Binding this site on an AlpA family phage regulatory protein from Pseudomonadota poses a mixed chemical problem. Positively charged arginines lie among prolines, aromatic rings and small helix residues, so a binder must cover nonpolar surface while accommodating groups that are costly to remove from water.

Target sequence: MTITKSCPVSLPATGYLRLPEVLGLYPVSRSTWWAGCRSGRYPPPIKLGVRCTAWRVEDIRALIERAANAGAAT

Starting antibody Fv: VH: QVQLVQSGAEVKKPGASVKVSCKASGYTFTDSAIHWVRQAPGQGLEWMGWIHALFDDTNYAQKVQGRVTMTADTSTSTAYMDLRSLRSDDTAVYYCARRELGIGLKVWGQGTTVTVSS VL: DIVMTQTPLSLSVTPGQPASISCKSSQSLLASDGITLLYWYLQKPGQPPQLLIYELSNRLSGVPDRFSGSGSGTDFTLKISRVEAEDVGIYYCMQMLDESGTFGQGTKVEIK

Modelled complex:
């Protein structure tokens, strides 16, 4: 994913993402993602209901932008 | 504002245990991992492990594996580090620190001095 | 286990002069998401450590711009363009790649 001034934003402005959507946007393995959530590297999940685990779009956007900026600085 | 306040100094004999507390405020306790780091007198920093209260999950440094237990009480927003079978080389200042998302160990407790002497 | 090696272990610097601290890791700290999990801390006498640089080169808010972090792969550098009296203390690099942590040995910076 390219995150620059010229790149269209593919994420909704607000809302929540489920795990498959997160992994489609932030391409790490499922196991890497959960390990990062537990260690505090990635945002922890939010329960939206009894069996509804999700992540805030804002948190995923910030993560993608941070990773894109790290790549650009290299 | 985020704060971590630790329990007071401890003096212990070899073979005993110590339990250091770290009370968190100013953020949702379950949003972050708490890391524990110690520093022996005149020595460098040594990472001991982390606990994440949301997952009730831990990871310990190999050197203290088997002797350390990290727990969290979400009702009091307090993390605990319990170190057993103390030896004289466990004498150190013990710090807790919050891993802030996207940044790292930004906020540190004031430190707890643990002295192990025969 | 990832080993972190700092050099030098001690620096004596004339005020206003630059200082440079090297940190080497036993393996690459570049994670699969493109972020380098390398951190720099300063511990002033009698205080807890304080974070200066996170994820290779990002200064924490409030850290003066005379501090900069750089590097790649296994070789990392913290530079202080003009050392001031308040910069005295012990500097540590730290890795967090394997969802654990390892500090370097520390570099003591003094004013001569």
């Amino acid at each position: 994913m390219t995150i620059t001034k010229s790149c269209p934003v593919s994420l909704p402005a607000t809302g929540y993402l489920r795990l498959p959507e997160v992994l489609g946007l932030y391409p790490v393995s499922r196991s890497t993602w959960w390990a990062g959530c537990r260690s505090g590297r990635y945002p922890p999940p939010i329960k939206l209901g009894v069996r509804c685990t999700a992540w805030r779009v804002e948190d995923i956007r910030a993560l993608i932008e941070r990773a894109a900026n790290a790549g650009a600085a290299t | 504002q985020v704060q971590l306040v630790q329990s007071g100094a401890e003096v212990k004999k070899p073979g005993a245990s110590v339990k250091v507390s770290c009370k968190a405020s100013g953020y949702t306790f379950t949003d972050s991992a708490i890391h524990w780091v110690r520093q022996a007198p005149g020595q460098g920093l040594e990472w001991m492990g982390w606990i994440h209260a949301l997952f009730d999950d831990t990871n310990y440094a190999q050197k203290v594996q088997g002797r350390v237990t990290m727990t969290a009480d979400t009702s009091t927003s307090t993390a605990y580090m319990d170190l057993r079978s103390l030896r004289s080389d466990d004498t150190a200042v013990y710090y807790c620190a919050r891993r802030e998302l996207g940044i790292g160990l930004k906020v540190w407790g004031q430190g707890t001095t643990v002295t192990v002497s025969s | 286990d990832i080993v972190m090696t700092q050099t030098p272990l001690s620096l004596s610097v004339t005020p206003g002069q630059p200082a440079s601290i090297s940190c080497k890791s036993s393996q690459s700290l570049l994670a699969s998401d493109g972020i380098t999990l390398l951190y720099w801390y300063l511990q002033k006498p009698g205080q807890p450590p304080q974070l200066l640089i996170y994820e290779l080169s990002n200064r924490l808010s409030g850290v003066p711009d005379r501090f900069s972090g750089s590097g790649s792969g296994t070789d990392f550098t913290l530079k202080i363009s003009r050392v001031e009296a308040e910069d005295v203390g012990i500097y540590y690099c730290m890795q967090m790649l394997d969802e654990s942590g390892t500090f370097g040995q520390g570099t003591k910076v003094e004013i001569k």

All structures and changes in binding described here are computed, not measured. Binder residues are labelled heavy or light, and all others belong to the target. Numbering runs sequentially along each chain and follows no antibody scheme.

## Round 1: light Glu99Tyr

Light Glu99, in CDR-L3, touches Ala35, hydrogen-bonds to Ser39 and forms a salt bridge with Arg41. Our calculations indicate that tyrosine here favors complex formation, and the variant becomes the running best.

The tyrosine keeps only the Ala35 contact, and heavy Arg99 now lies near the like-charged Arg41. However, light Asp98 gains contact with Ala35 and a hydrogen bond to Ser39, so the benefit may come through this neighbor.

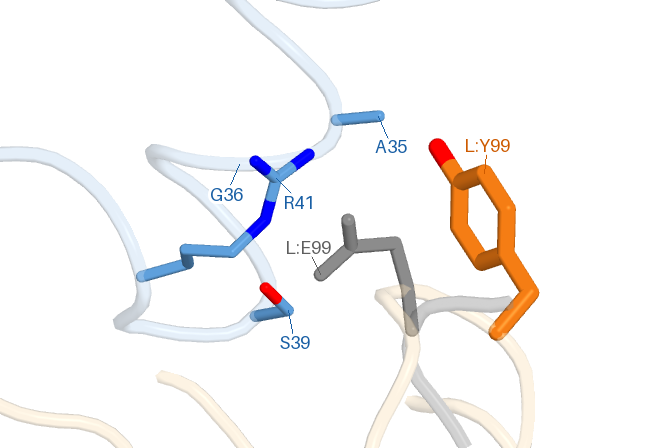
Light Glu99Tyr, with the old side chain gray, the new one orange, and target Ala35, Ser39 and Arg41 blue. Only one of the repeated predictions is pictured each time, with dashes for its possible hydrogen bonds; the text goes by what most predictions agree on, which may be fewer bonds.

## Round 2: heavy Leu101Ile

Heavy Leu101, in CDR-H3, rests against Tyr42 and Pro43. The isoleucine variant is predicted to leave the antibody better able to bind, and it is carried forward.

Isoleucine keeps those contacts and also reaches Arg41. It branches closer to the backbone than leucine, a shape that probably fits this patch more snugly.

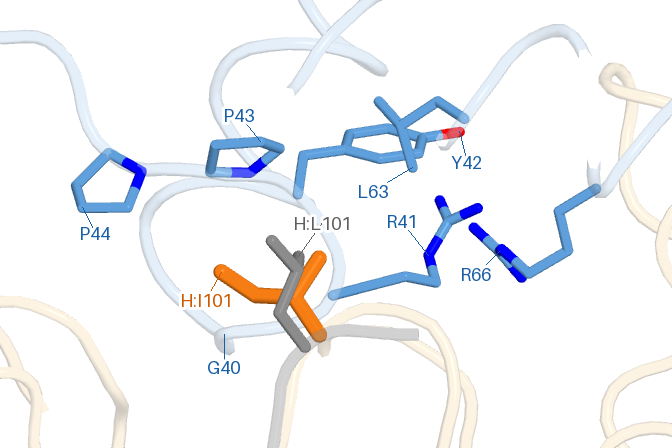
Heavy Leu101Ile beside target Arg41, Tyr42 and Pro43.

## Round 3: heavy His35Leu

Heavy His35, in CDR-H1, only grazes Ser39. The change to leucine hurts predicted binding and is dropped.

Leucine makes no lasting target contact. Heavy Arg99 gains a hydrogen bond to the Ser39 backbone, but light Asp98 loses its hold on Ala35 and Ser39. The histidine may help organize this polar neighborhood.

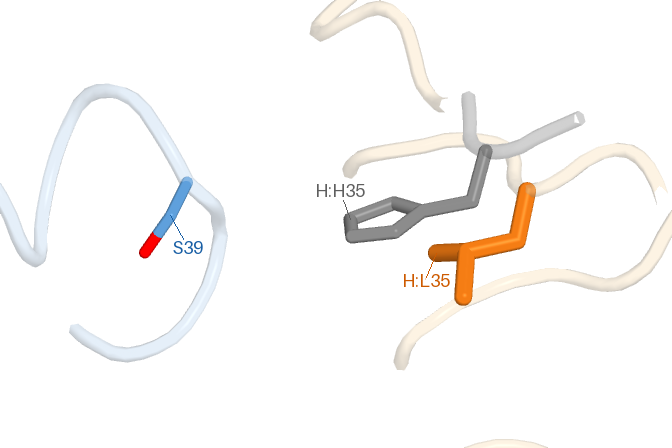
Heavy His35Leu near target Ser39.

## Round 4: heavy Thr30Met, Phe55Trp and Gly102Gln

Heavy Phe55, in CDR-H2, nestles against Trp34, Cys37, Arg38 and Pro45. Heavy Thr30 (CDR-H1) skims Pro44, while heavy Gly102 (CDR-H3) skims Arg41 and Arg66. Introduced together, the mutations are a large setback for predicted binding and are discarded.

Methionine remains peripheral, and tryptophan keeps the ring contacts while hydrogen-bonding to the Cys37 backbone. Glutamine touches Leu63 and Arg66 and hydrogen-bonds to the Arg41 and Leu63 backbones. Meanwhile, heavy His52 loses its bond to Cys37, and heavy Ile101 leaves Arg41. Added bulk may displace neighbors, but no single mutation can be blamed.

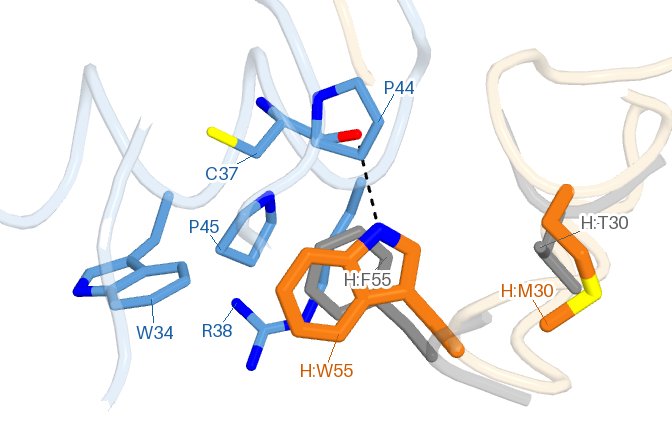
Heavy Phe55Trp and Thr30Met with target Trp34, Cys37, Arg38, Pro44 and Pro45.

## Round 5: light Ala31Asp

Light Ala31, in CDR-L1, makes glancing contact with Arg41. Swapped into the running best, aspartate impairs modelled binding and is not kept.

It does form a salt bridge with Arg41, so the contacts do not explain the result. Possibly the bridge fails to repay the cost of stripping water from another carboxylate.

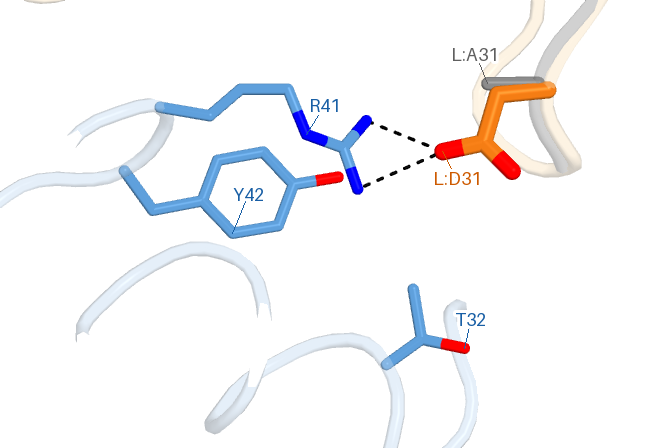
Light Ala31Asp with target Thr32, Arg41 and Tyr42.

## Round 6: heavy Ile101Val

Heavy Ile101 lies against Arg41, Tyr42 and Pro43. Our calculations indicate that valine is roughly neutral toward complex formation, so isoleucine stays.

Valine reaches the same residues. Both side chains branch at the beta carbon, suggesting that shape matters more here than an extra carbon.

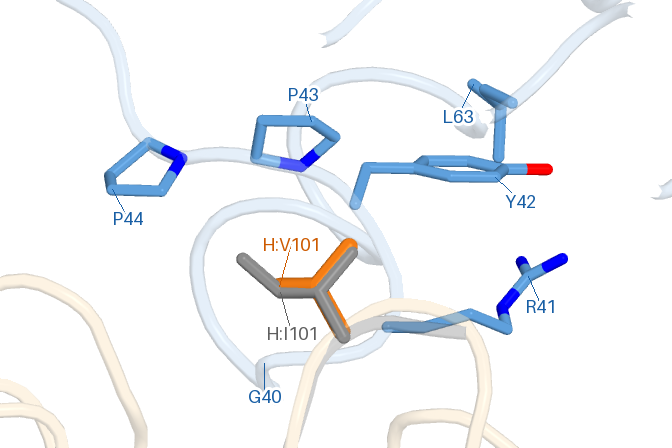
Heavy Ile101Val beside target Arg41, Tyr42 and Pro43.

## Round 7: heavy Leu54Phe

Heavy Leu54, in CDR-H2, covers Pro44 and Pro45. The phenylalanine variant is expected to leave the antibody about as able to bind, and leucine is retained.

The ring meets the same prolines, which apparently accept either nonpolar partner.

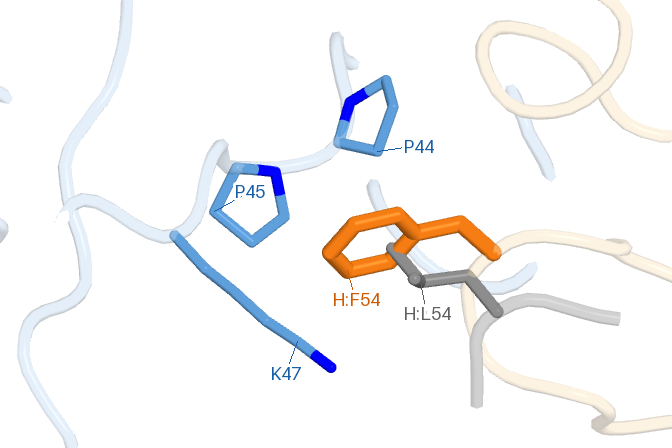
Heavy Leu54Phe with target Pro44, Pro45 and Lys47.

## Round 8: heavy Ala33Tyr, heavy Ile101Phe and light Ile35Glu

Heavy Ala33, in CDR-H1, brushes Arg38, Ser39 and Gly40. Heavy Ile101 contacts Arg41 through Pro43, and light Ile35, in CDR-L1, leans on Ala67. The combination badly hurts predicted binding and is rejected.

No reliable bound arrangement emerges. Large rings may crowd the interface, or glutamate may suit the nonpolar Ala67 poorly, but these effects cannot be separated.

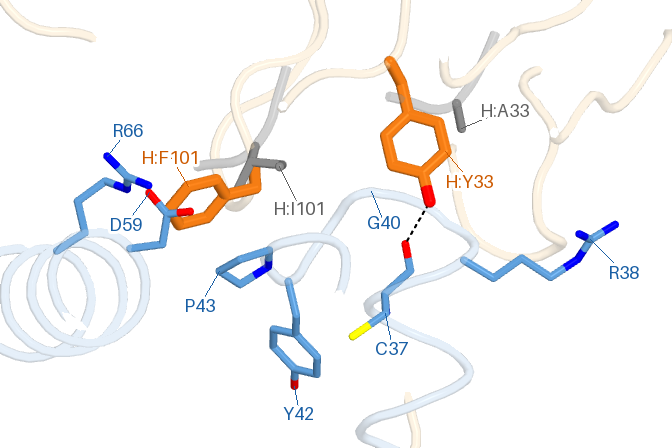
Heavy Ile101Phe and Ala33Tyr with target Arg38, Gly40, Tyr42 and Pro43.

## Round 9: light Ser32Tyr

Light Ser32, in CDR-L1, sits just within reach of Pro27, Val28 and Thr32. Introduced here, tyrosine is a setback for computed binding, so serine remains.

The ring merely grazes Thr32. Heavy Ile101 trades its Arg41 contact for a backbone hydrogen bond to Arg66, heavy His52 loses its bond to Cys37, and light Glu55 loses its salt bridge with Arg66. Together these suggest an unfavorable shift in how the antibody sits.

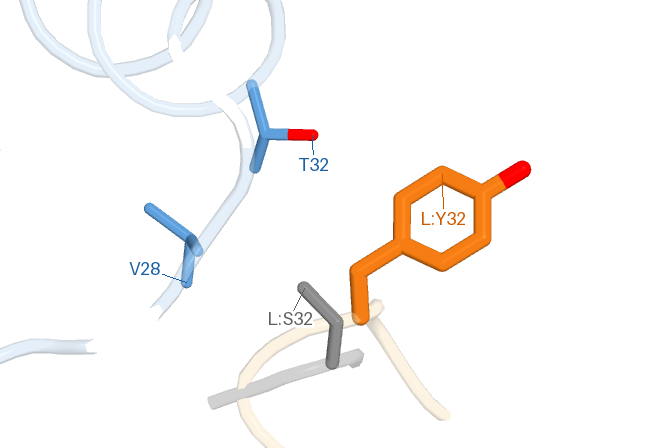
Light Ser32Tyr near target Val28 and Thr32.

## Round 10: light Glu55Asp

Light Glu55, in CDR-L2, pairs with the charge of Arg66. Swapped into the running best, aspartate scarcely alters predicted binding and is not adopted.

The shorter acid loses the salt bridge, and heavy Ile101 slips off Arg41. Neither contact therefore seems essential.

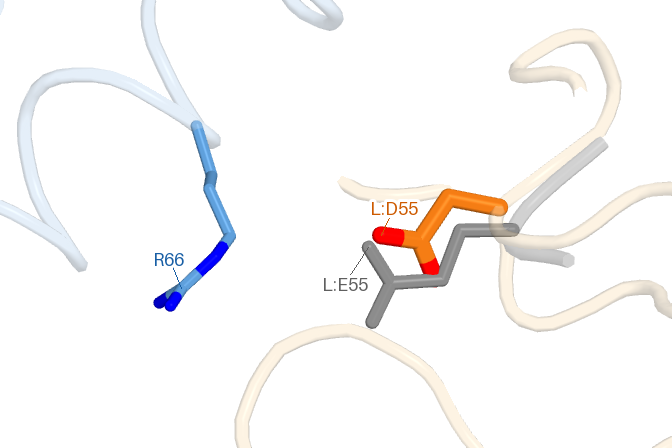
Light Glu55Asp near target Arg66.

## Round 11: light Gly34Asn

Light Gly34, in CDR-L1, has no consistent target partner. Our calculations indicate that asparagine is about neutral toward complex formation, and glycine stays.

Asparagine just reaches Gly71, while heavy Ile101 again loses Arg41. The position is probably too peripheral to contribute much.

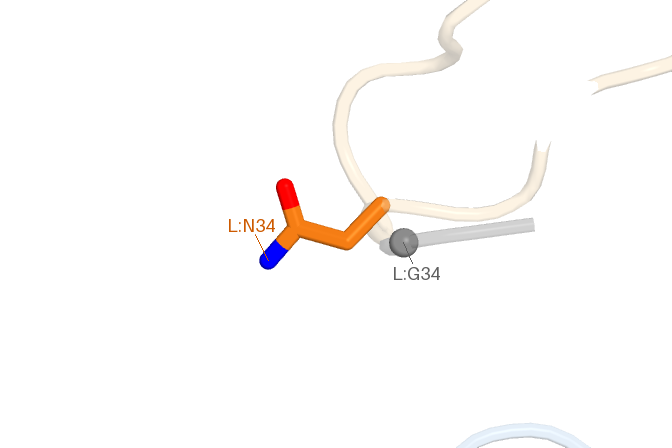
Light Gly34Asn, with no target residue close enough to draw.

## Round 12: light Asp33Ile

Light Asp33, in CDR-L1, lies against Tyr26, hydrogen-bonds to Tyr26 and Tyr42, and forms a salt bridge with Arg41. The isoleucine variant is predicted to leave the antibody far less able to bind, and is discarded.

The complex can no longer be modelled with confidence. A hydrocarbon side chain offers neither charge nor hydrogen bonds, which likely leaves this polar cluster unsatisfied.

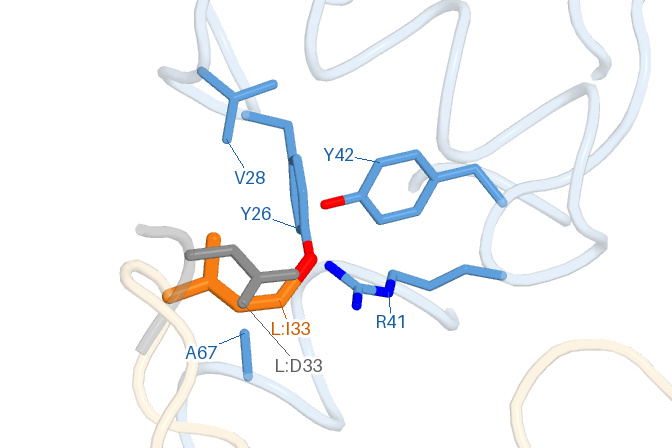
Light Asp33Ile among target Tyr26, Arg41 and Tyr42.

## Round 13: heavy His52Trp

Heavy His52, in CDR-H2, touches Arg38 and Pro44 and hydrogen-bonds to the Cys37 backbone. The change to tryptophan severely hurts predicted binding, so histidine remains.

The variant's placement is too uncertain to assign contacts. The larger indole may simply not fit so near the target's backbone.

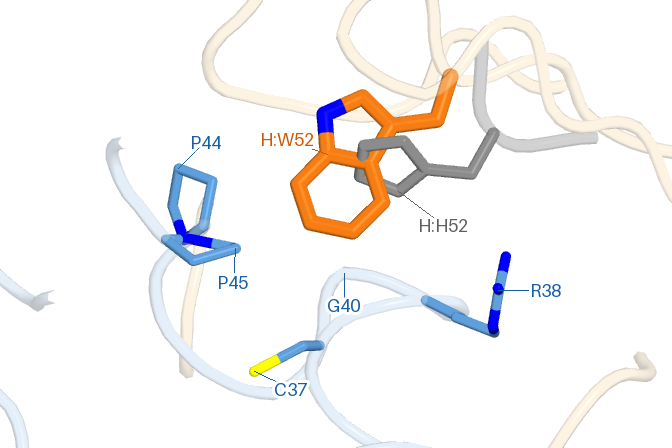
Heavy His52Trp with target Cys37, Arg38 and Pro44.

## Round 14: heavy Phe55Leu, heavy Arg99Leu and light Glu55Met

Heavy Phe55 covers Trp34, Cys37, Arg38 and Pro45. Heavy Arg99, in CDR-H3, lies along Gly40 and the like-charged Arg41, and light Glu55 pairs with Arg66. Swapped into the running best, these mutations greatly impair modelled binding, and none is kept.

No dependable structure results. Losing aromatic packing and polar groups may outweigh any relief from charge repulsion, though each mutation's share is unknown.

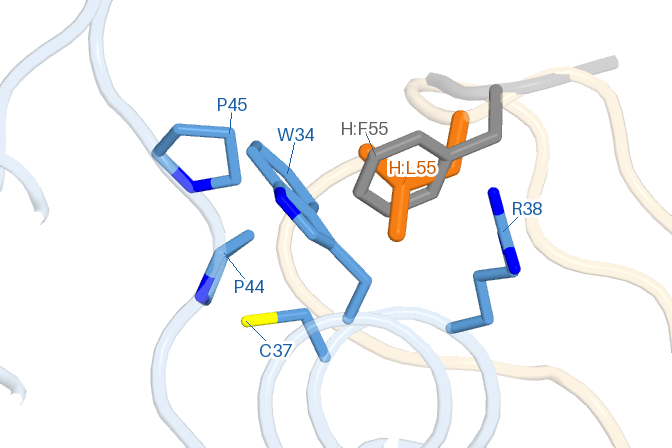
Heavy Phe55Leu with target Trp34, Cys37, Arg38 and Pro45.

## Round 15: heavy Trp50Pro, light Met96Leu and light Tyr99Glu

Heavy Trp50, in CDR-H2, presses against Arg38 and Ser39. In CDR-L3, light Met96 makes no persistent target contact, while light Tyr99, here reverting to its starting residue, touches Ala35. Our calculations indicate that the combination favors complex formation, making it the running best.

Proline contacts Ser39, leucine stays clear of the target, and glutamate only brushes Ala35. Light Asp98 gains Gly36, while heavy His52 loses its Cys37 bond and heavy Leu54 leaves both prolines. The antibody may settle more comfortably around Ser39, but the contacts give no clear explanation, and no mutation can be credited alone.

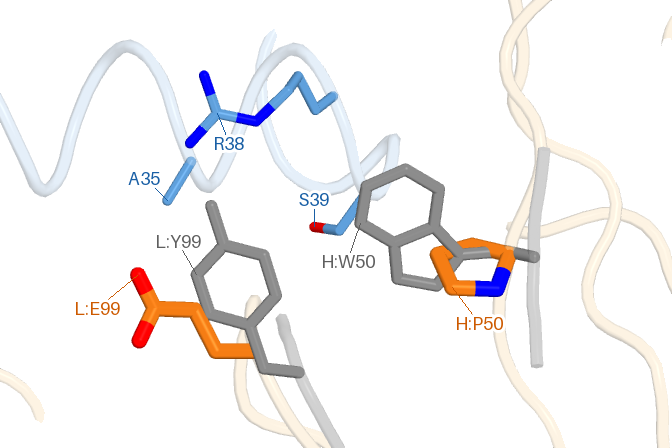
Heavy Trp50Pro and light Tyr99Glu with target Ala35, Arg38 and Ser39.

## The resulting design

The overall best differs from the start by heavy Trp50Pro, heavy Leu101Ile and light Met96Leu. It is predicted to bind far better than the starting antibody, although confidence in its modelled interface is moderate.

Final sequence: VH: QVQLVQSGAEVKKPGASVKVSCKASGYTFTDSAIHWVRQAPGQGLEWMGPIHALFDDTNYAQKVQGRVTMTADTSTSTAYMDLRSLRSDDTAVYYCARREIGIGLKVWGQGTTVTVSS VL: DIVMTQTPLSLSVTPGQPASISCKSSQSLLASDGITLLYWYLQKPGQPPQLLIYELSNRLSGVPDRFSGSGSGTDFTLKISRVEAEDVGIYYCMQLLDESGTFGQGTKVEIK

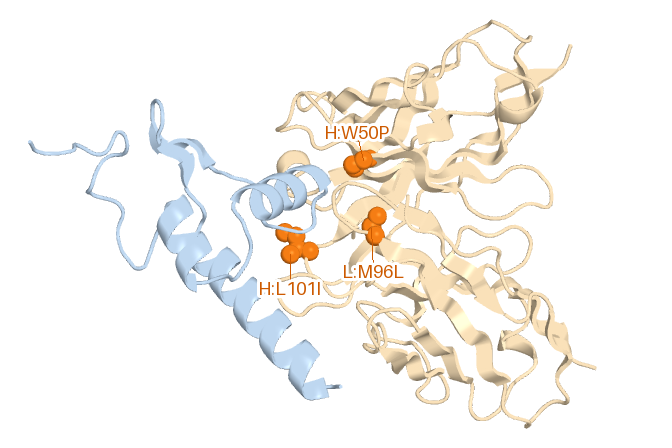
The whole final complex, with the target pale blue, the binder pale orange, and side chains that differ from the start as orange spheres.

## What this target wants

The predictions favor a binder that surrounds the stretch from Arg38 to Pro43. On the polar side, they favor aspartate at light 33, serving Tyr26, Tyr42 and Arg41 together, and histidine at heavy 35 beside Ser39. Light Asp98 and heavy Arg99 also engage Ser39 and Arg41, though neither is tested alone.

For packing, they favor a beta-branched nonpolar residue at heavy 101 and a compact histidine at heavy 52. The best design also keeps phenylalanine at heavy 55 against Trp34 and Pro45, while proline at heavy 50 is supported only alongside its companion mutations. Heavy 54, light 34 and light 55 tolerate the single substitutions tried.

The predictions argue against making light 33 or heavy 35 nonpolar, placing bulkier rings at heavy 52 or light 32, and adding an acid at light 31. Even on this arginine-rich surface, a new salt bridge does not by itself mean better predicted binding.